Mutating a minibinder against a bacterial nicotinamidase-related amidase

The starting design is a helical minibinder of 89 residues, set against a patch of helix, strand and loop on a bacterial nicotinamidase-related amidase. All structures and binding outcomes here are computed, not measured.

Target sequence: MAPRTALLVIDVQRLLCIGDYACHDIENVIARINGLIEDARAATVPVIFIQHEEAGEHGLRHATDGWQLDSRLDAQAGDPRIRKTAADSFHRTDLDALLRMLGIRHLVICGLQSDFCVDTSVRRALSMGYDVTLVEDGHSTLDDGGLTAAQISAHHTRVLRNLTNFGPAMTALPAAQIRFYKQEG

Starting design: SDDEAEEAALEIFAIIVLFFQAGPGGLAILEEHGIDEDLSAEETWEKLKDKYGIDDDDEDNEAVQAAKRLLDQNWDNIKEFMRQQKAKR

In silico complex, binder last:
Amino acid sequence: MAPRTALLVIDVQRLLCIGDYACHDIENVIARINGLIEDARAATVPVIFIQHEEAGEHGLRHATDGWQLDSRLDAQAGDPRIRKTAADSFHRTDLDALLRMLGIRHLVICGLQSDFCVDTSVRRALSMGYDVTLVEDGHSTLDDGGLTAAQISAHHTRVLRNLTNFGPAMTALPAAQIRFYKQEG
Amino acid sequence: SDDEAEEAALEIFAIIVLFFQAGPGGLAILEEHGIDEDLSAEETWEKLKDKYGIDDDDEDNEAVQAAKRLLDQNWDNIKEFMRQQKAKR
Repeated sequence: MAPRTALLVIDVQRLLCIGDYACHDIENVIARINGLIEDARAATVPVIFIQHEEAGEHGLRHATDGWQLDSRLDAQAGDPRIRKTAADSFHRTDLDALLRMLGIRHLVICGLQSDFCVDTSVRRALSMGYDVTLVEDGHSTLDDGGLTAAQISAHHTRVLRNLTNFGPAMTALPAAQIRFYKQEG
Repeated sequence: SDDEAEEAALEIFAIIVLFFQAGPGGLAILEEHGIDEDLSAEETWEKLKDKYGIDDDDEDNEAVQAAKRLLDQNWDNIKEFMRQQKAKR
């Protein structure tokens, strides 16, 4: 019997999706994430949105335009939202409590940025005992340090898929190969 | 006791979580608990505490605080969901 799954969508927020800080290939990344959201809902798999925020005068300050989920993202009013202030989606948040209440043992993870919140949250989920499927083509970032965003995302996928010694399962799959199974209580 | 407060917090958590999972049925669950889009997050929390017997001494319980934070973070979205579902009736 497949474990109970949630789709975790990390930080797909307007600051990182529009204008000078738009992550690489963001339109196609959002389209692939929306496909997963549709499939998750059809299987009654919960979709959980994480929003990162910073204090003070910052484009990701709570309730600013940049902080909002990108309008292209198929988020619904009934989907849970978790606010965070660190790269680790579990750090000082109620994500673990929410997942335990939903009986979740497996996370399908996508979102932004490949080398920050996605990377950190994958590692933390594994350390906390969750099985993880990283959506290989469902995360992105910016150019940095002489590397292209595509190189960074590919490298992080490669590193993360090899984190197989925490105990839980770790896989990375293209969005097109991810299957959600119907979940009943 | 701490065990009773934790059980009550888990019940509140479950109601909030069932809302996220139940779609149109979520509105019915919230209404059965006296929860309405005109309430503030604080008013909603007070109703849930009263229903499940959480008193002021229980407020420092970790599970109670987690339930409260989840409600606070999602209350605007829950209100919008309720308005949308009522508009469909």

On binder helix 1, Phe13 rests against the target's Ala97, Leu98 and Met101, while Val17 and Gln21 meet target Leu102. Binder Phe19 and Phe20 lie along the target loop from Gly78 to Pro80. On binder helix 4, Arg69 forms a salt bridge with target Asp94, Gln73 and Asn74 hydrogen-bond to the backbone of target Arg83 and Arg81 respectively, and Asn77 touches target Ala77. Each mutant is made from, and compared with, the best design so far, called the parent.

1. Q: Would the binder bind better or worse after p.Arg69Asp? A: Worse, by prediction. This helix 4 position trades the positive side chain that pairs with target Asp94 for a short negative one, and the binder can no longer be placed reliably. Losing the salt bridge is the likely cause.

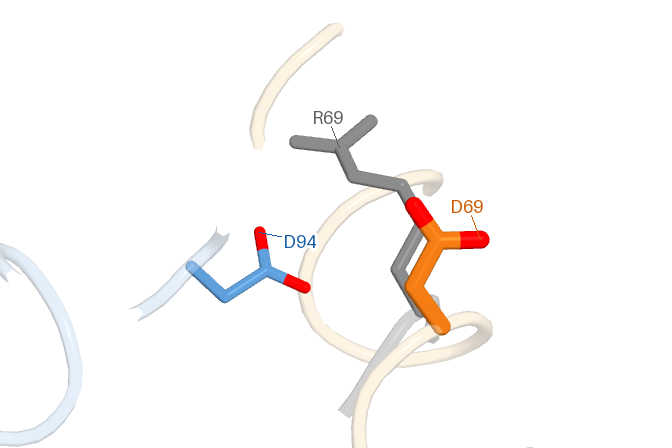
The p.Arg69Asp site, with the old side chain in gray, the new one in orange and target Asp94 in blue. Throughout, dashed lines are the polar contacts of just the one model drawn; only those that persist from model to model count as bonds in the text.

2. Q: Would the p.Arg69Gln mutant be a stronger or a weaker candidate for binding? A: Far weaker, the prediction suggests. Neutral glutamine cannot form the salt bridge with target Asp94 either, and the binder's placement is again uncertain. Both replacements point to a need for arginine's charge or reach, though the contacts do not explain why glutamine fares worse than aspartate.

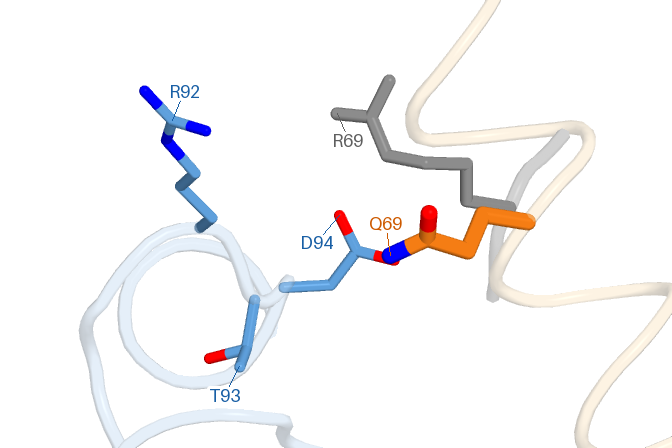
The p.Arg69Gln site with target Arg92, Thr93 and Asp94.

3. Q: Will p.Ala14Asn let the binder engage the target more strongly? A: No, about as strongly, as modelled. The alanine on helix 1 only grazes target Met101, and asparagine makes no lasting contact, so there seems little to lose.

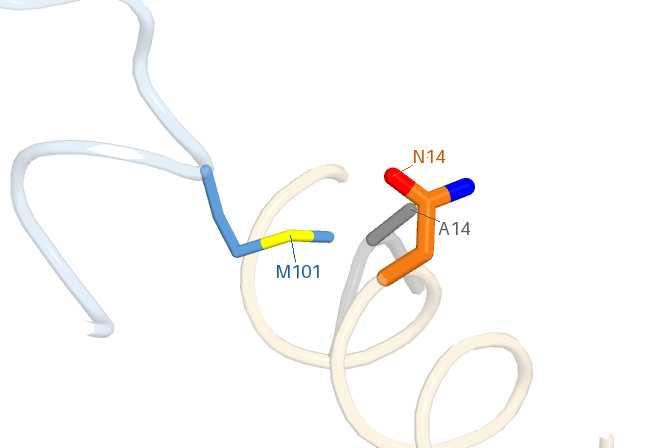
The p.Ala14Asn site with target Met101.

4. Q: Does the p.Ala66Arg mutant bind less well than the parent? A: No, it is predicted to bind far better. Alanine on helix 4 hardly reaches target Asp94, whereas arginine lies against Asp94 and Ala97 and forms a salt bridge with the aspartate. A second long, positive side chain plausibly suits this acidic spot. Elsewhere, binder Ala14, Phe20 and Asn74 settle against target Met101, Leu98 and Arg81 respectively. This mutant becomes the parent.

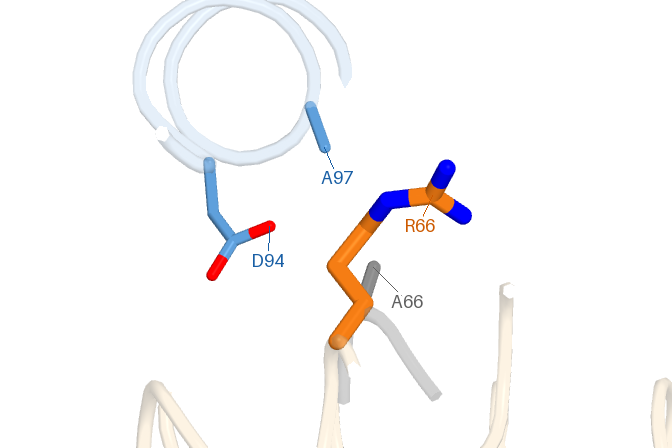
The p.Ala66Arg site with target Asp94 and Ala97.

5. Q: What does p.Gln73Asn do to the interaction with the target? A: It greatly loosens the predicted interaction. Both side chains touch target Arg83 from helix 4 and hydrogen-bond to it, but asparagine loses glutamine's bond to the backbone. Being one methylene shorter, it probably cannot reach that part of the strand. Binder Arg69 gains contact with target Asp94, while binder Arg66 leaves target Ala97.

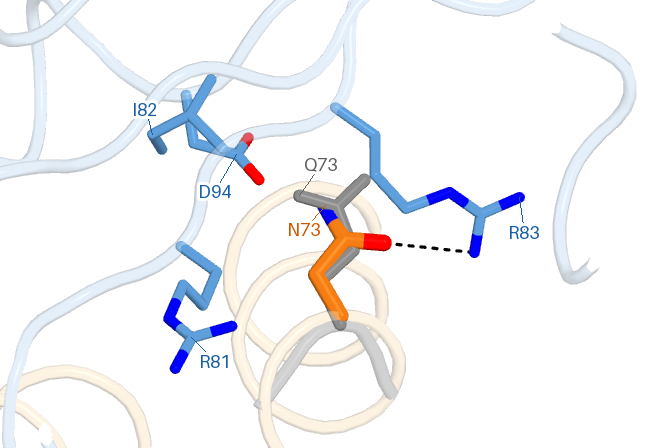
The p.Gln73Asn site with target Arg81, Ile82, Arg83 and Asp94.

6. Q: Would the binder bind better or worse after p.Gln21Tyr? A: Far worse, in the computation. Tyrosine on helix 1 keeps glutamine's contact with target Leu102 and adds target Pro46 and Pro80. However, binder Phe20, Arg66 and Asn74 lose their packing against target Leu98, Ala97 and Arg81 respectively. The bulky ring may make room for itself at the expense of the wider fit.

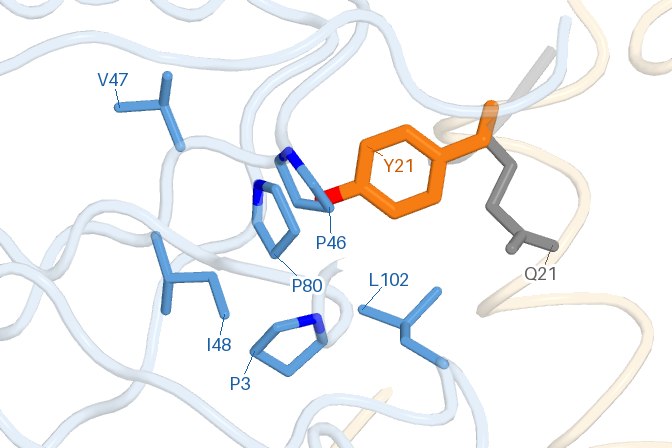
The p.Gln21Tyr site with target residues including Pro46, Pro80 and Leu102.

7. Q: Would the p.Asp50Glu mutant be a stronger or a weaker candidate for binding? A: Neither; its predicted binding seems equivalent. This helix 3 position stays acidic and has no persistent contact with the target in either form. Binder Arg66 slips off target Ala97 at no evident cost, which suggests that this contact matters little.

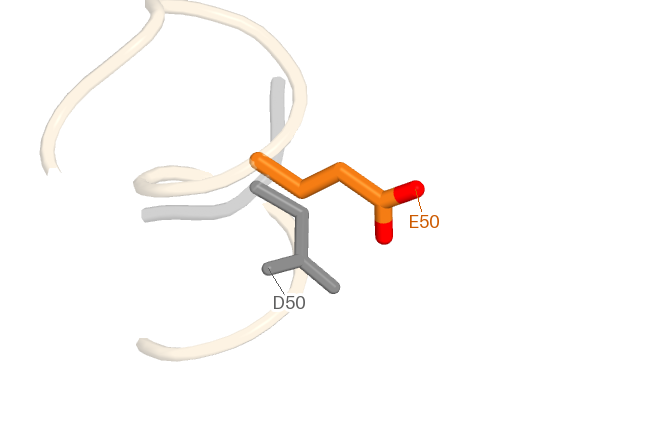
The p.Asp50Glu site, with no target residue near enough to draw.

8. Q: Will p.Ala41Phe let the binder engage the target more strongly? A: Yes, more strongly, by prediction. Neither alanine nor phenylalanine holds a contact with the target from this helix 3 position, so the contacts do not explain the gain. The larger hydrophobic side chain might support the binder's own fold, but that is conjecture. The parent now carries p.Ala41Phe/p.Ala66Arg.

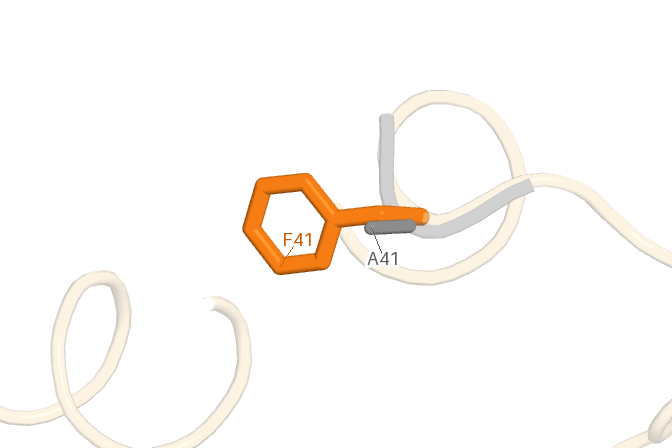
The p.Ala41Phe site, with no target residue near enough to draw.

9. Q: Does the p.Gln73Asn mutant of this new parent bind less well than the parent itself? A: Yes, it is expected to bind far less well. Asparagine again touches and hydrogen-bonds to target Arg83 without keeping the backbone bond. This time no other contacts shift, which strengthens the inference that glutamine's length matters.

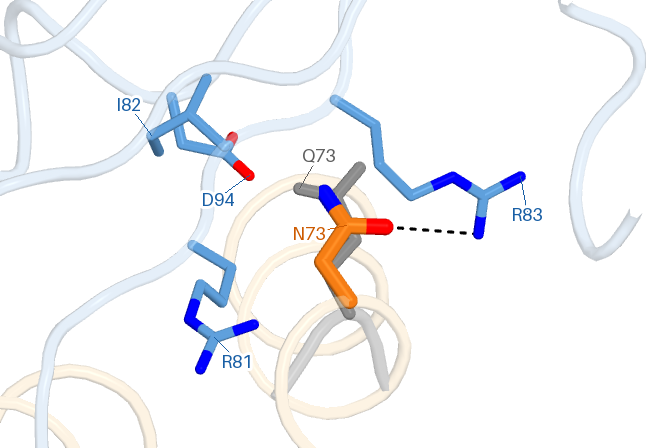
The p.Gln73Asn site with target Arg81, Ile82, Arg83 and Asp94.

10. Q: What does p.Phe20Gln do to the interaction with the target? A: It loosens the modelled interaction sharply. In the parent, this helix 1 ring nestles against target Asp79, Pro80 and Leu98, spanning loop and helix. With glutamine, no dependable bound arrangement emerges. A flexible polar amide is probably a poor substitute for a nonpolar ring beside proline and leucine.

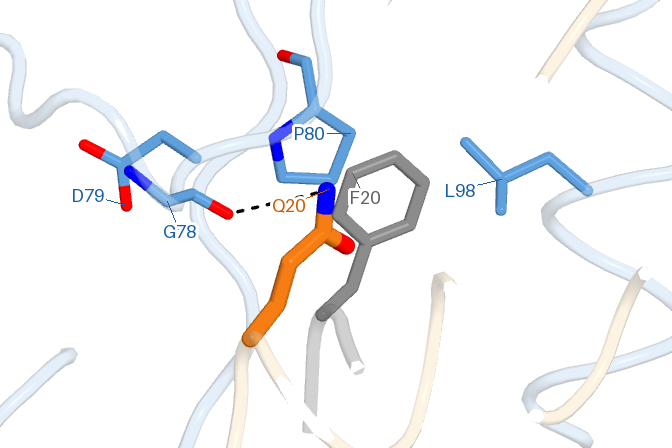
The p.Phe20Gln site with target Gly78, Asp79, Pro80 and Leu98.

11. Q: Would the binder bind better or worse after p.Gly25Ala? A: Neither, binding is expected to be similar. This helix 2 position makes no sustained contact with the target before or after, and the added methyl group appears to be tolerated.

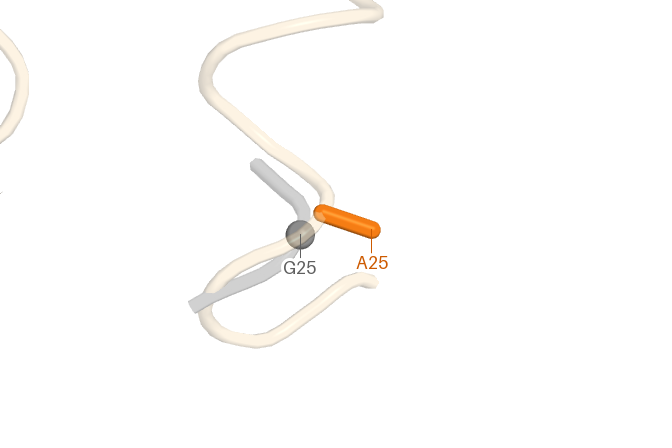
The p.Gly25Ala site, with no target residue near enough to draw.

12. Q: Would the p.Asn74Gln mutant be a stronger or a weaker candidate for binding? A: Far weaker, as computed. Like asparagine, glutamine on helix 4 lies against target Arg81 and hydrogen-bonds to its backbone. Binder Asn77 now also touches that arginine, while binder Ala14 loses target Met101. The longer side chain may keep its bond only by displacing the binder, though these modest changes do not fully explain so large a drop.

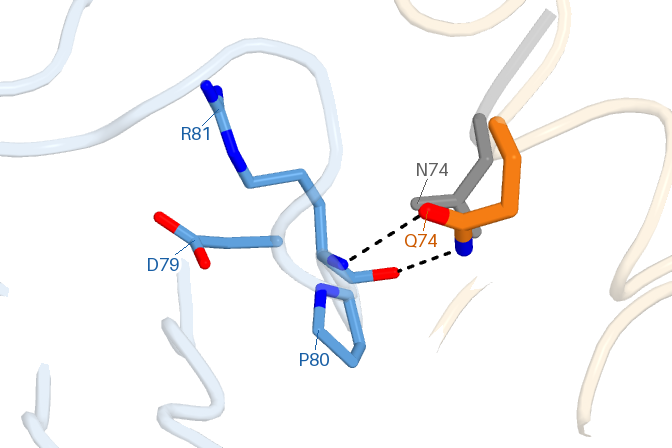
The p.Asn74Gln site with target Asp79, Pro80 and Arg81.

13. Q: Will p.Gln21Glu let the binder engage the target more strongly? A: No, the predicted strength is about the same. Glutamate keeps the contact with target Leu102 and adds a salt bridge to target Arg4. Its similarity in size to glutamine may be why it is tolerated where tyrosine is not, and the cost of drawing charges away from water may offset the new bridge. The parent keeps Gln21.

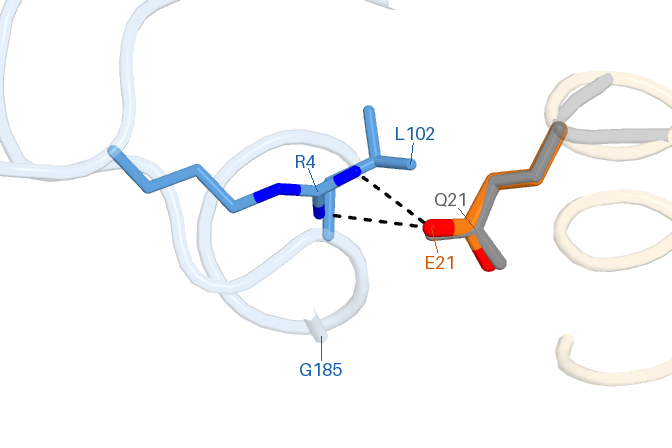
The p.Gln21Glu site with target Arg4, Leu102 and Gly185.

14. Q: Does the p.Phe20Tyr mutant bind less well than the parent? A: Yes, far less well, according to the prediction. Tyrosine retains target Asp79 and Pro80 and picks up Gly78, but loses Leu98. Binder Ala14 and Asn74 also lose their packing against target Met101 and Arg81 respectively. Taken with the glutamine result, this suggests that the site disfavors polar groups, even a hydroxyl on the same ring.

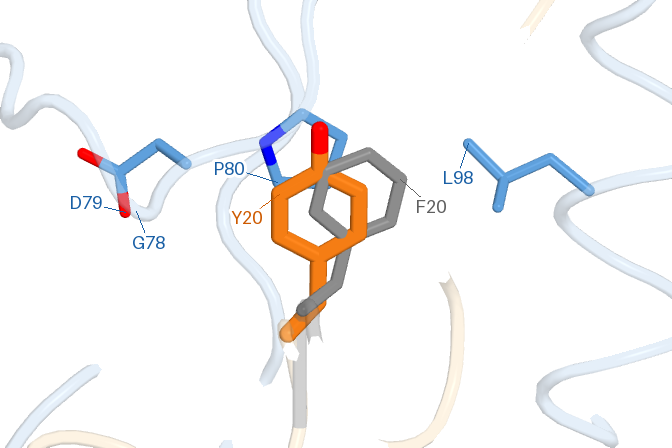
The p.Phe20Tyr site with target Gly78, Asp79, Pro80 and Leu98.

15. Q: What does p.Phe13Leu do to the interaction with the target? A: It loosens the computed interaction. Phenylalanine on helix 1 covers target Ala97, Leu98 and Met101, whereas leucine reaches only Met101, which binder Ala14 no longer touches. Target Asp94 gains a contact from binder Leu70 and a salt bridge from binder Arg66 that the current parent's model lacks. These apparently do not make up for the smaller hydrophobic surface.

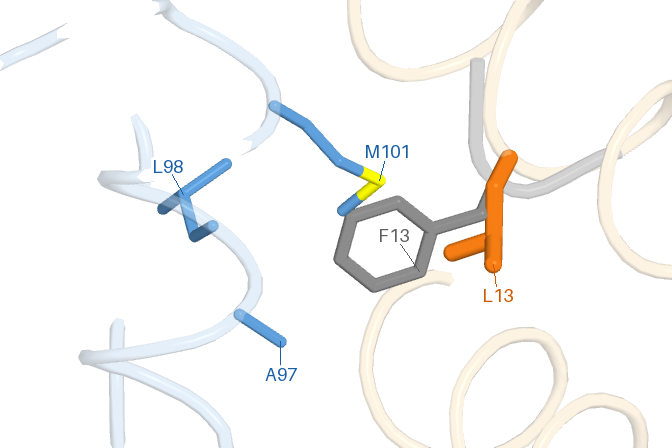
The p.Phe13Leu site with target Ala97, Leu98 and Met101.

The best design overall is p.Ala41Phe/p.Ala66Arg. It is predicted to bind far better than the starting design, and its interface is modelled with confidence.

Final design: SDDEAEEAALEIFAIIVLFFQAGPGGLAILEEHGIDEDLSFEETWEKLKDKYGIDDDDEDNEAVQRAKRLLDQNWDNIKEFMRQQKAKR

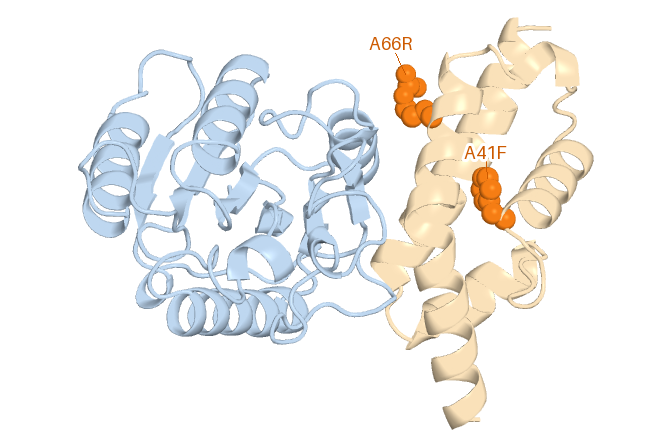
The whole final complex, with the target in pale blue, the binder in pale orange and the p.Ala41Phe/p.Ala66Arg side chains as orange spheres.

Against this target, the predictions favor a nonpolar face on binder helix 1, with Phe13 over target Ala97, Leu98 and Met101, and Phe20 between target Pro80 and Leu98. They disfavor the smaller leucine at binder position 13, polar groups at 20, and bulky tyrosine at 21, where glutamine and glutamate serve about equally.

On binder helix 4, they favor arginines at both 66 and 69 beside target Asp94, although only Arg69 forms a salt bridge in the final model. Away from the interface, they prefer phenylalanine to alanine at binder position 41, for reasons that remain unclear. Along the target strand they favor amides of just the right length, binder Gln73 for the backbone of target Arg83 and binder Asn74 for that of target Arg81. On this evidence, avoid exchanging either amide for the other, and avoid removing the positive charge at binder position 69.